# A helical minibinder against ribosomal protein uS7

The starting design was a 93-residue minibinder that laid two helices against small ribosomal subunit protein uS7 from Tremblaya princeps. All structures and binding outcomes described here were computed rather than measured.

Target sequence: MARKCGAVKLRSCCDPLFEAPEVGRLVNLVMVSGKKTVAARIVYTALAMLSPDRRRSYELLMQALHNIKPSAEIRTRRMGGASYRVPAEICSKRRMSLALRWLKSAAMRRRERYAHVRLYNEILDALSRRGGAVRQRDEVHRLAHANRAFSHSRRG

Starting design: DEEELEEELDELEEEQDELVDKLQELYDEFLELREELNRLKAEGASSEEIEEVKEKLKEVKEKIKELAKKLHKVTQKMQEIEEELDEIEEEEQ

Predicted starting complex, target first:
Amino acid sequence: MARKCGAVKLRSCCDPLFEAPEVGRLVNLVMVSGKKTVAARIVYTALAMLSPDRRRSYELLMQALHNIKPSAEIRTRRMGGASYRVPAEICSKRRMSLALRWLKSAAMRRRERYAHVRLYNEILDALSRRGGAVRQRDEVHRLAHANRAFSHSRRG
Amino acid sequence: DEEELEEELDELEEEQDELVDKLQELYDEFLELREELNRLKAEGASSEEIEEVKEKLKEVKEKIKELAKKLHKVTQKMQEIEEELDEIEEEEQ
Repeated sequence: MARKCGAVKLRSCCDPLFEAPEVGRLVNLVMVSGKKTVAARIVYTALAMLSPDRRRSYELLMQALHNIKPSAEIRTRRMGGASYRVPAEICSKRRMSLALRWLKSAAMRRRERYAHVRLYNEILDALSRRGGAVRQRDEVHRLAHANRAFSHSRRG
Repeated sequence: DEEELEEELDELEEEQDELVDKLQELYDEFLELREELNRLKAEGASSEEIEEVKEKLKEVKEKIKELAKKLHKVTQKMQEIEEELDEIEEEEQ
């Protein structure tokens, strides 16, 4: 029985300051041109702005990510030689990956001067169920819902 | 008064920038010490050398904690002022 996945993942996932894999993944997503220390500064500063306690900052980040995580997406399926766009459930791992990606992308599209401020404000907006990352999730859900209804109504 | 709030916001922005600079220096120091600790453990260094680096890490983490408290307070105050300014702008439409 192979158990390689857990051992390798533990060594590569955890951020040294927050000791959490989600923070490490966010740092990797923020990283440009391999400058991990610069990315870490951005993420750590944004989290320090959220709360004076690192444990609480992590909890707030996780709550924001929860508000961004999608429950469904659209996938292309083939049936009888034709392609259809239908809603599909998303596994827990992909939901977290999408949430982290949307958080980073939405933060980078903001207009604030400093990257740590952009990330901080996007996290705040997600905590209030607003912002670009939550809007991205809502759009994906809207499309999934529309295609579910369209698929059913096509039987008439 | 709108001008007084904007002046206070500018002063808080300067304070925030200084705190961020100091914090980022501490984050760099923390990361360097963490890498040094990992190297010492991999090389089988003496427990005295490892404990010395652990003590430095503890000191840096405490400094980070203190500056993060200040940064959060300044950030909260700035956010309150921004909300007050937004309310004034909405009332003046």

On the binder's first helix, V20 rested on target T45, Q24 hydrogen-bonded to that threonine and leaned on target R41, and D28 formed a salt bridge with the same arginine. Farther along, binder Y27, F30, L31 and R34 covered a largely nonpolar patch made of target P16, L17 and Y44.

On the second helix, binder L71 and T75 met target M49, while K69 and H72 lay against the target loop at P52. Binder H72 also hydrogen-bonded to the backbone of target M49 and L50, and binder Q79 to target Y120. Binder K61 sat close to another positive charge, target R54.

Each new design was compared with the best so far, called the template.

## D17->L

The edit D17->L, on the first helix, had a positive predicted effect. The aspartate had only grazed target Y114, whereas leucine packed against it, and binder V20 gained a contact with target H116. An aromatic ring generally makes a better neighbor for hydrocarbon than for a carboxylate, so the benefit may have come from the new packing, the removal of the charge, or both. This design became the template.

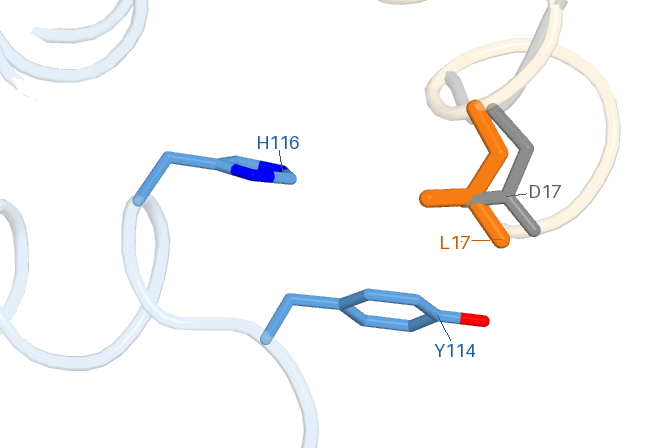
Binder edit D17->L beside target Y114 and H116, with the old side chain in gray, the new one in orange and target residues in blue. Here and below, any dashes link polar atoms that lie close in one sampled model; the description keeps to bonds found in a majority of the models.

## V20->S + T75->Y

For V20->S + T75->Y, the predicted effect was strongly negative. In the template, binder V20 had packed against target T45 and H116, and binder T75 against target M49 and Y120. The edited binder could not be placed reliably, leaving no new contacts to interpret. Serine may have weakened a nonpolar contact, or tyrosine may have been too large for its site. Neither edit was kept.

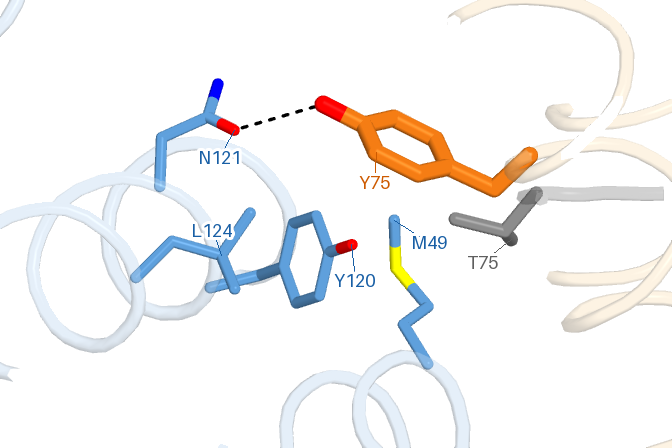
Binder edit T75->Y with target M49, Y120, N121 and L124.

## Q24->L

On its own, Q24->L had a strongly negative predicted effect and was discarded. The glutamine had both lain against target R41 and hydrogen-bonded to target T45; with leucine, the binder's position on the target became uncertain. Leucine is of similar size but branched, and its side chain cannot form hydrogen bonds, which suggests that the slender, polar glutamine helped to locate the first helix.

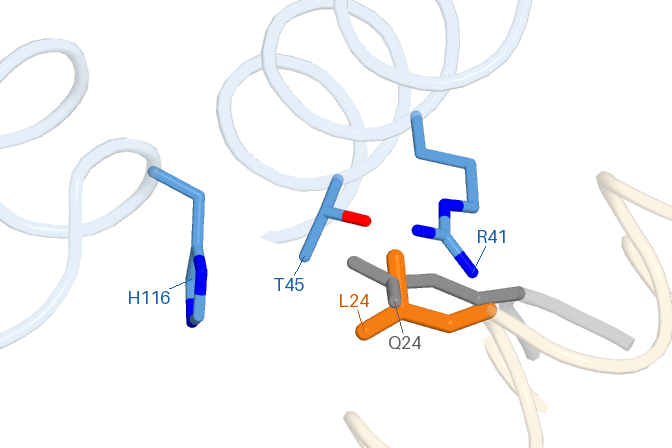
Binder edit Q24->L with target R41, T45 and H116.

## K61->R + L71->I

The pair K61->R + L71->I had a strongly negative predicted effect, so the template stood. Arginine packed against target R54 while still presenting a like charge. Isoleucine kept the leucine's contact with target M49 but lost the one with A48. On the other helix, binder Q24 lost its hydrogen bond to target T45, and binder L31 came away from target Y44. Isoleucine branches close to the backbone and might have altered how the helices sat, although this design could not separate the edits.

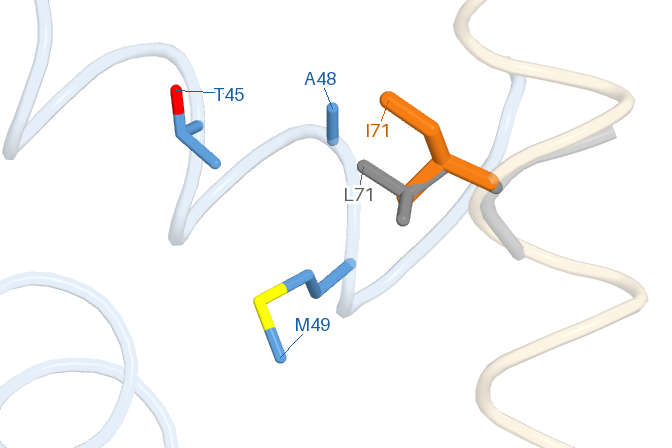
Binder edit L71->I with target T45, A48 and M49.

## Y27->F + D28->Y

With Y27->F + D28->Y, the predicted effect was strongly negative, and the pair was dropped. Phenylalanine gave up the tyrosine's hydrogen bond to the backbone of target Y44, though it still packed against target L17 and Y44 and also reached R41 and T45. At binder position 28, the salt bridge to target R41 gave way to packing against target T37. The added packing apparently did not make up for the lost polar pairing.

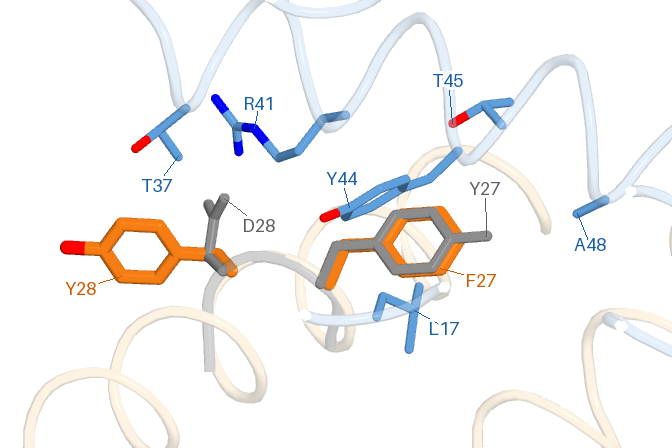
Binder edits Y27->F + D28->Y with target L17, T37, R41, Y44 and T45.

## R34->D + K65->H

The predicted effect of R34->D + K65->H was positive. In the template, binder R34 had only brushed target P16, and binder K65 had done the same at target P52. Aspartate now packed against P16, while histidine lay on P52 and hydrogen-bonded to its backbone. Binder A68 also settled against that proline.

Histidine can plausibly suit such a loop, offering a flat ring to the proline and a polar nitrogen to the exposed backbone. The gain belonged to the pair, however, and both edits entered the template.

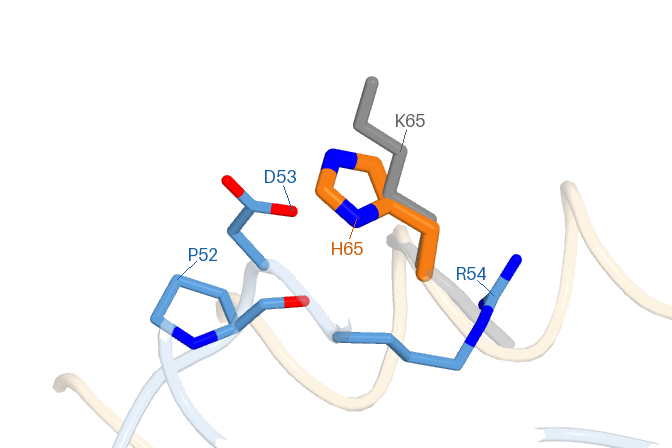
Binder edit K65->H with target P52, D53 and R54.

## Y27->F

Made alone, Y27->F had a neutral predicted effect and was not adopted. The ring stayed against target L17 and Y44, while the hydrogen bond to the Y44 backbone disappeared with the hydroxyl. That bond therefore seemed dispensable. Although the template had since changed, this result pointed to D28->Y, or its combination with Y27->F, as the source of the earlier loss.

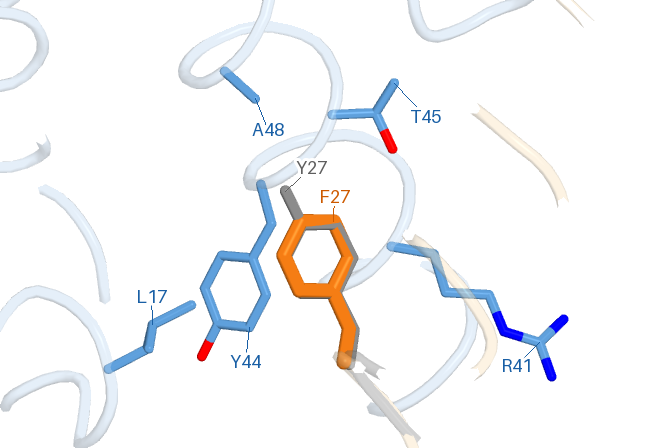
Binder edit Y27->F with target L17, R41, Y44, T45 and A48.

## Q16->R + T75->A

Together, Q16->R + T75->A were neutral in predicted effect, and the template was retained. Binder Q16 had skimmed target M49; arginine added equally faint contacts with target Y114, H116 and V117. Alanine kept the threonine's contact with target M49 but no longer reached Y120, and binder L71 lost touch with target A48. Unless arginine compensated, neither lost contact appeared essential.

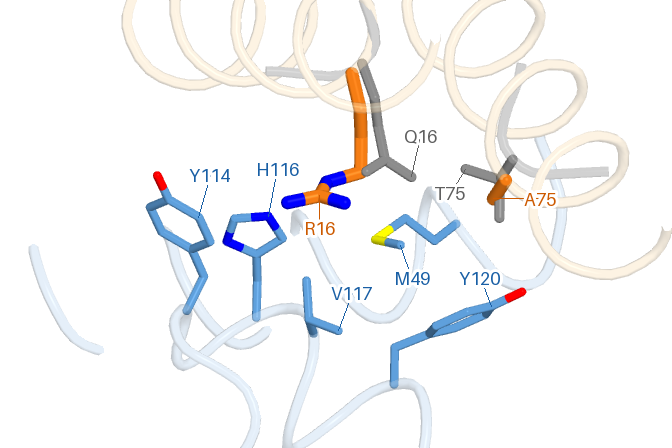
Binder edits Q16->R + T75->A with target M49, Y114, H116, V117 and Y120.

## L31->F

The edit L31->F had a negative predicted effect and was set aside. Leucine had rested on target Y44, and phenylalanine kept that contact while extending to target P16 and A40. Elsewhere, binder K61 packed against target R54, and their charges were no longer close. These seemingly favorable contacts did not explain the result; possibly the rigid ring fitted the space less comfortably than leucine.

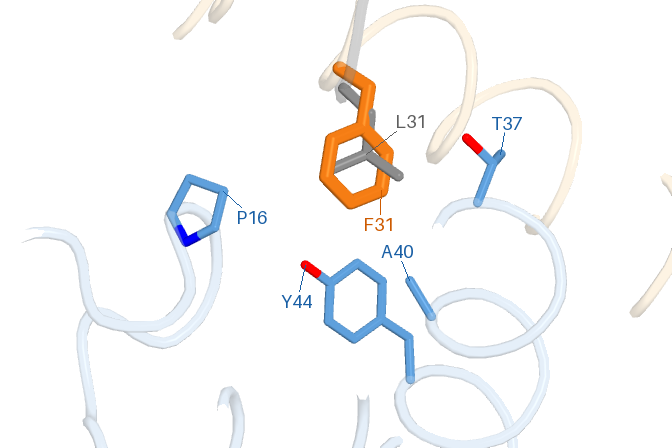
Binder edit L31->F with target P16, T37, A40 and Y44.

## Q79->R

For Q79->R, the predicted effect was neutral. The glutamine's hydrogen bond to target Y120 was replaced by packing against target Y120 and L124. Arginine's long side chain can lie along nonpolar groups, so one kind of contact may have substituted for the other. The template kept glutamine.

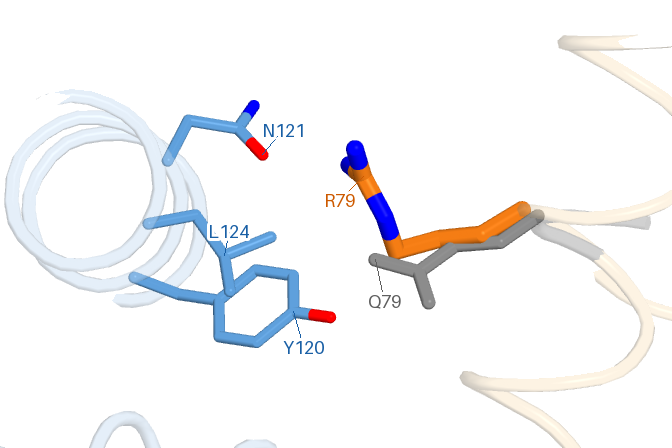
Binder edit Q79->R with target Y120, N121 and L124.

## Q16->R + S47->E

The design carrying Q16->R + S47->E showed a neutral predicted effect and was not taken forward. Where glutamine had lightly touched target M49, arginine this time hydrogen-bonded to target H116. Binder position 47 made no lasting target contact as either serine or glutamate. A hydrogen bond at the edge of an interface competes with water, which may be why this one brought no evident gain.

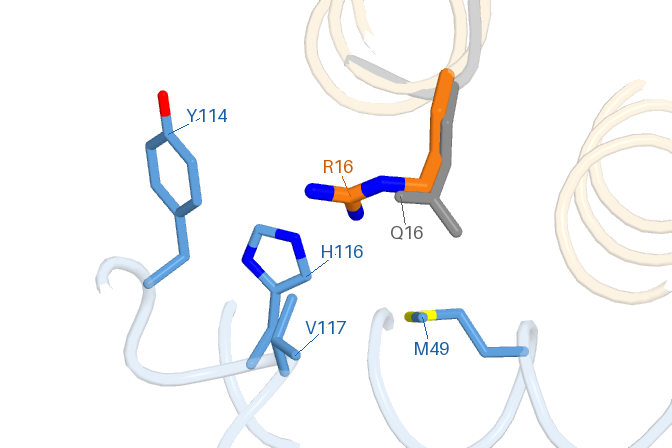
Binder edit Q16->R with target M49, Y114, H116 and V117.

## L31->V

The predicted effect of L31->V was negative, and leucine stayed. The shorter valine lost the contact with target Y44 and found no stable replacement, while binder A68 came away from target P52. With both a larger and a smaller nonpolar residue faring worse, binder position 31 appeared to depend on leucine's particular reach and shape.

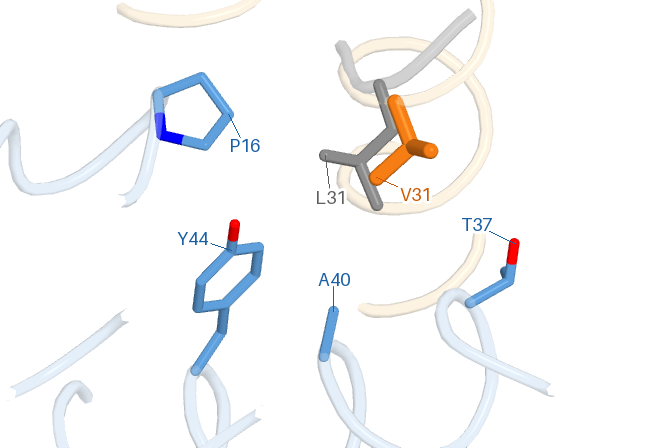
Binder edit L31->V with target P16, T37, A40 and Y44.

## D28->T + L31->F

Combining D28->T + L31->F gave a negative predicted effect, and neither edit was retained. Threonine replaced the salt bridge to target R41 with a hydrogen bond, and binder Y27 gained packing against that arginine. Phenylalanine spread beyond target Y44 to P16, T37 and A40. Because L31->F had been unfavorable alone, it could have accounted for the loss; threonine did not rescue it, but its own effect remained unclear.

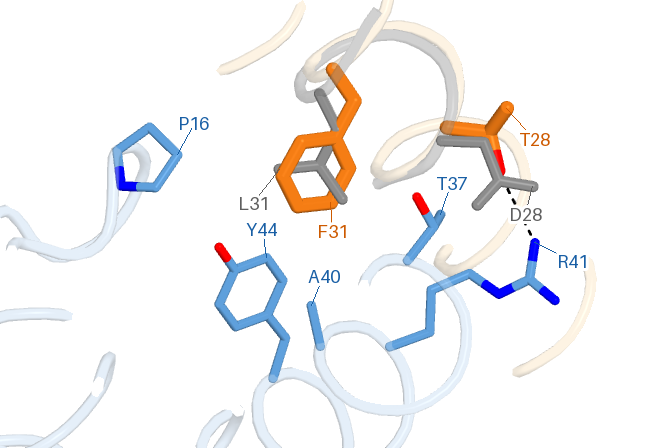
Binder edits D28->T + L31->F with target P16, T37, A40, R41 and Y44.

## L17->N + D34->H

The binder edits L17->N + D34->H had a neutral predicted effect, leaving the template unchanged. Asparagine made only glancing contact with target Y114, where leucine had packed, and histidine rested on target P16 as aspartate had. Unless the edits offset each other, binder position 34 did not need a negative charge, and the earlier gain at position 17 may have owed more to removing aspartate than to adding packing.

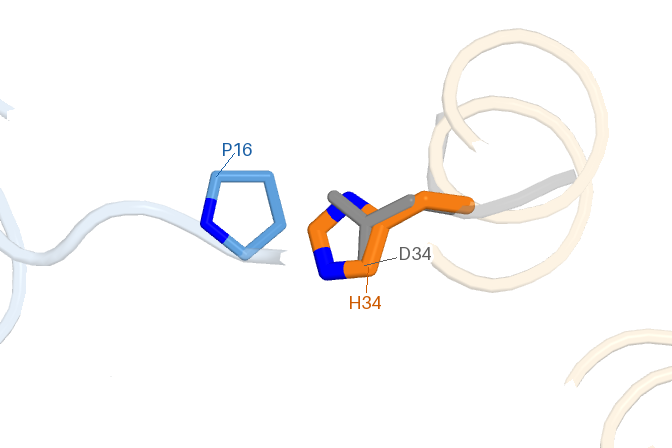
Binder edit D34->H with target P16.

## K61->R

Taken singly, K61->R was neutral in predicted effect and was not kept. Arginine, like lysine, placed a positive charge near target R54, so any repulsion presumably persisted. Its tolerance here, albeit on a later template, suggested that the large loss with K61->R + L71->I had come from the isoleucine or from the combination.

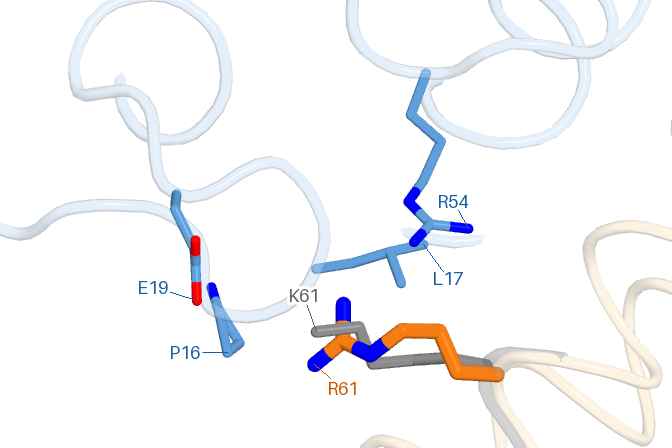
Binder edit K61->R with target P16, L17, E19 and R54.

## H65->E + H72->K

With H65->E + H72->K, the predicted effect was negative, so both histidines remained. Glutamate lost the packing and backbone hydrogen bond at target P52, merely brushing that residue and D53. Lysine preserved the hydrogen bonds to the backbone of target M49 and L50 and the contact with P52, but exchanged packing on S51 for L50. Binder K61 also came to rest against target R54.

The greater disruption lay at binder position 65, where glutamate also brought a negative charge toward target D53. That made H65->E the likelier cause, though it was not tested alone.

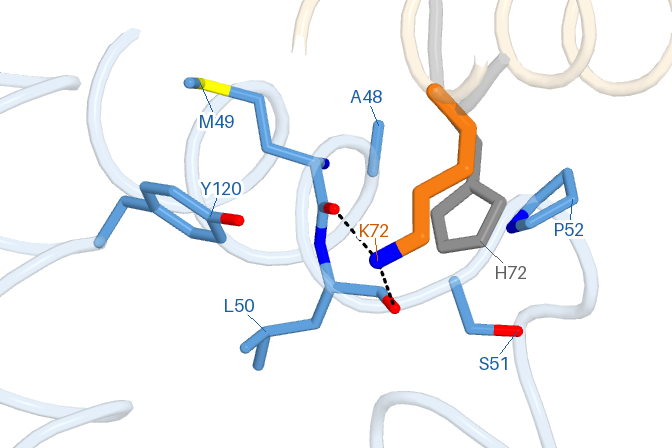
Binder edit H72->K with target M49, L50, S51 and P52.

## E13->G

The edit E13->G had a neutral predicted effect and was not adopted. Neither glutamate nor glycine held a persistent contact with the target. Glycine tends to destabilize helices, but no such cost was apparent in this prediction.

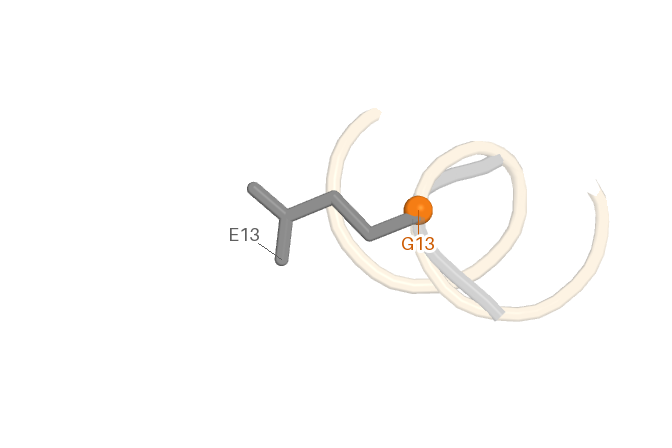
Binder edit E13->G, with no target residue near enough to be drawn.

## The final design and what the target favors

The best design overall carried D17->L + R34->D + K65->H. Relative to the start, the predicted effect was positive, and the interface was modelled with confidence.

Final design: DEEELEEELDELEEEQLELVDKLQELYDEFLELDEELNRLKAEGASSEEIEEVKEKLKEVKEKIHELAKKLHKVTQKMQEIEEELDEIEEEEQ

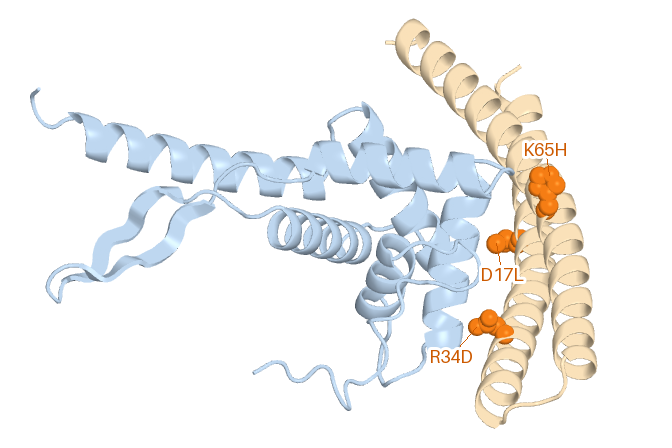
The whole final complex, with the target in pale blue, the binder in pale orange and the side chains that differ from the start as orange spheres.

On the binder's first helix, the predictions favored polar partners for target T45 and R41, flanked by well-fitted nonpolar groups. The clearest preferences were glutamine at position 24 and leucine at 31, against target Y44. Paired edits gave less direct support for valine at 20 and a salt-bridging aspartate at 28. Position 27 accepted either tyrosine or phenylalanine, and position 17, beside target Y114, appeared to prefer an uncharged side chain.

On the second helix, the predictions favored histidines at binder positions 65 and 72, which combined packing on target P52 with hydrogen bonds to the target backbone, and probably leucine at 71 against target M49. Binder positions 13, 16, 34, 47, 61 and 79 seemed more permissive, and 75 tolerated alanine in a paired design.

The predictions argued against leucine at binder position 24 and against phenylalanine or valine at 31. More tentatively, they disfavored serine at 20, tyrosine at 28 or 75, isoleucine at 71, and glutamate at 65 together with lysine at 72. Extra contacts alone did not reliably improve predicted binding: this target favored side chains of suitable size that preserved the polar pairings along its helix and fitted closely around its P52 loop.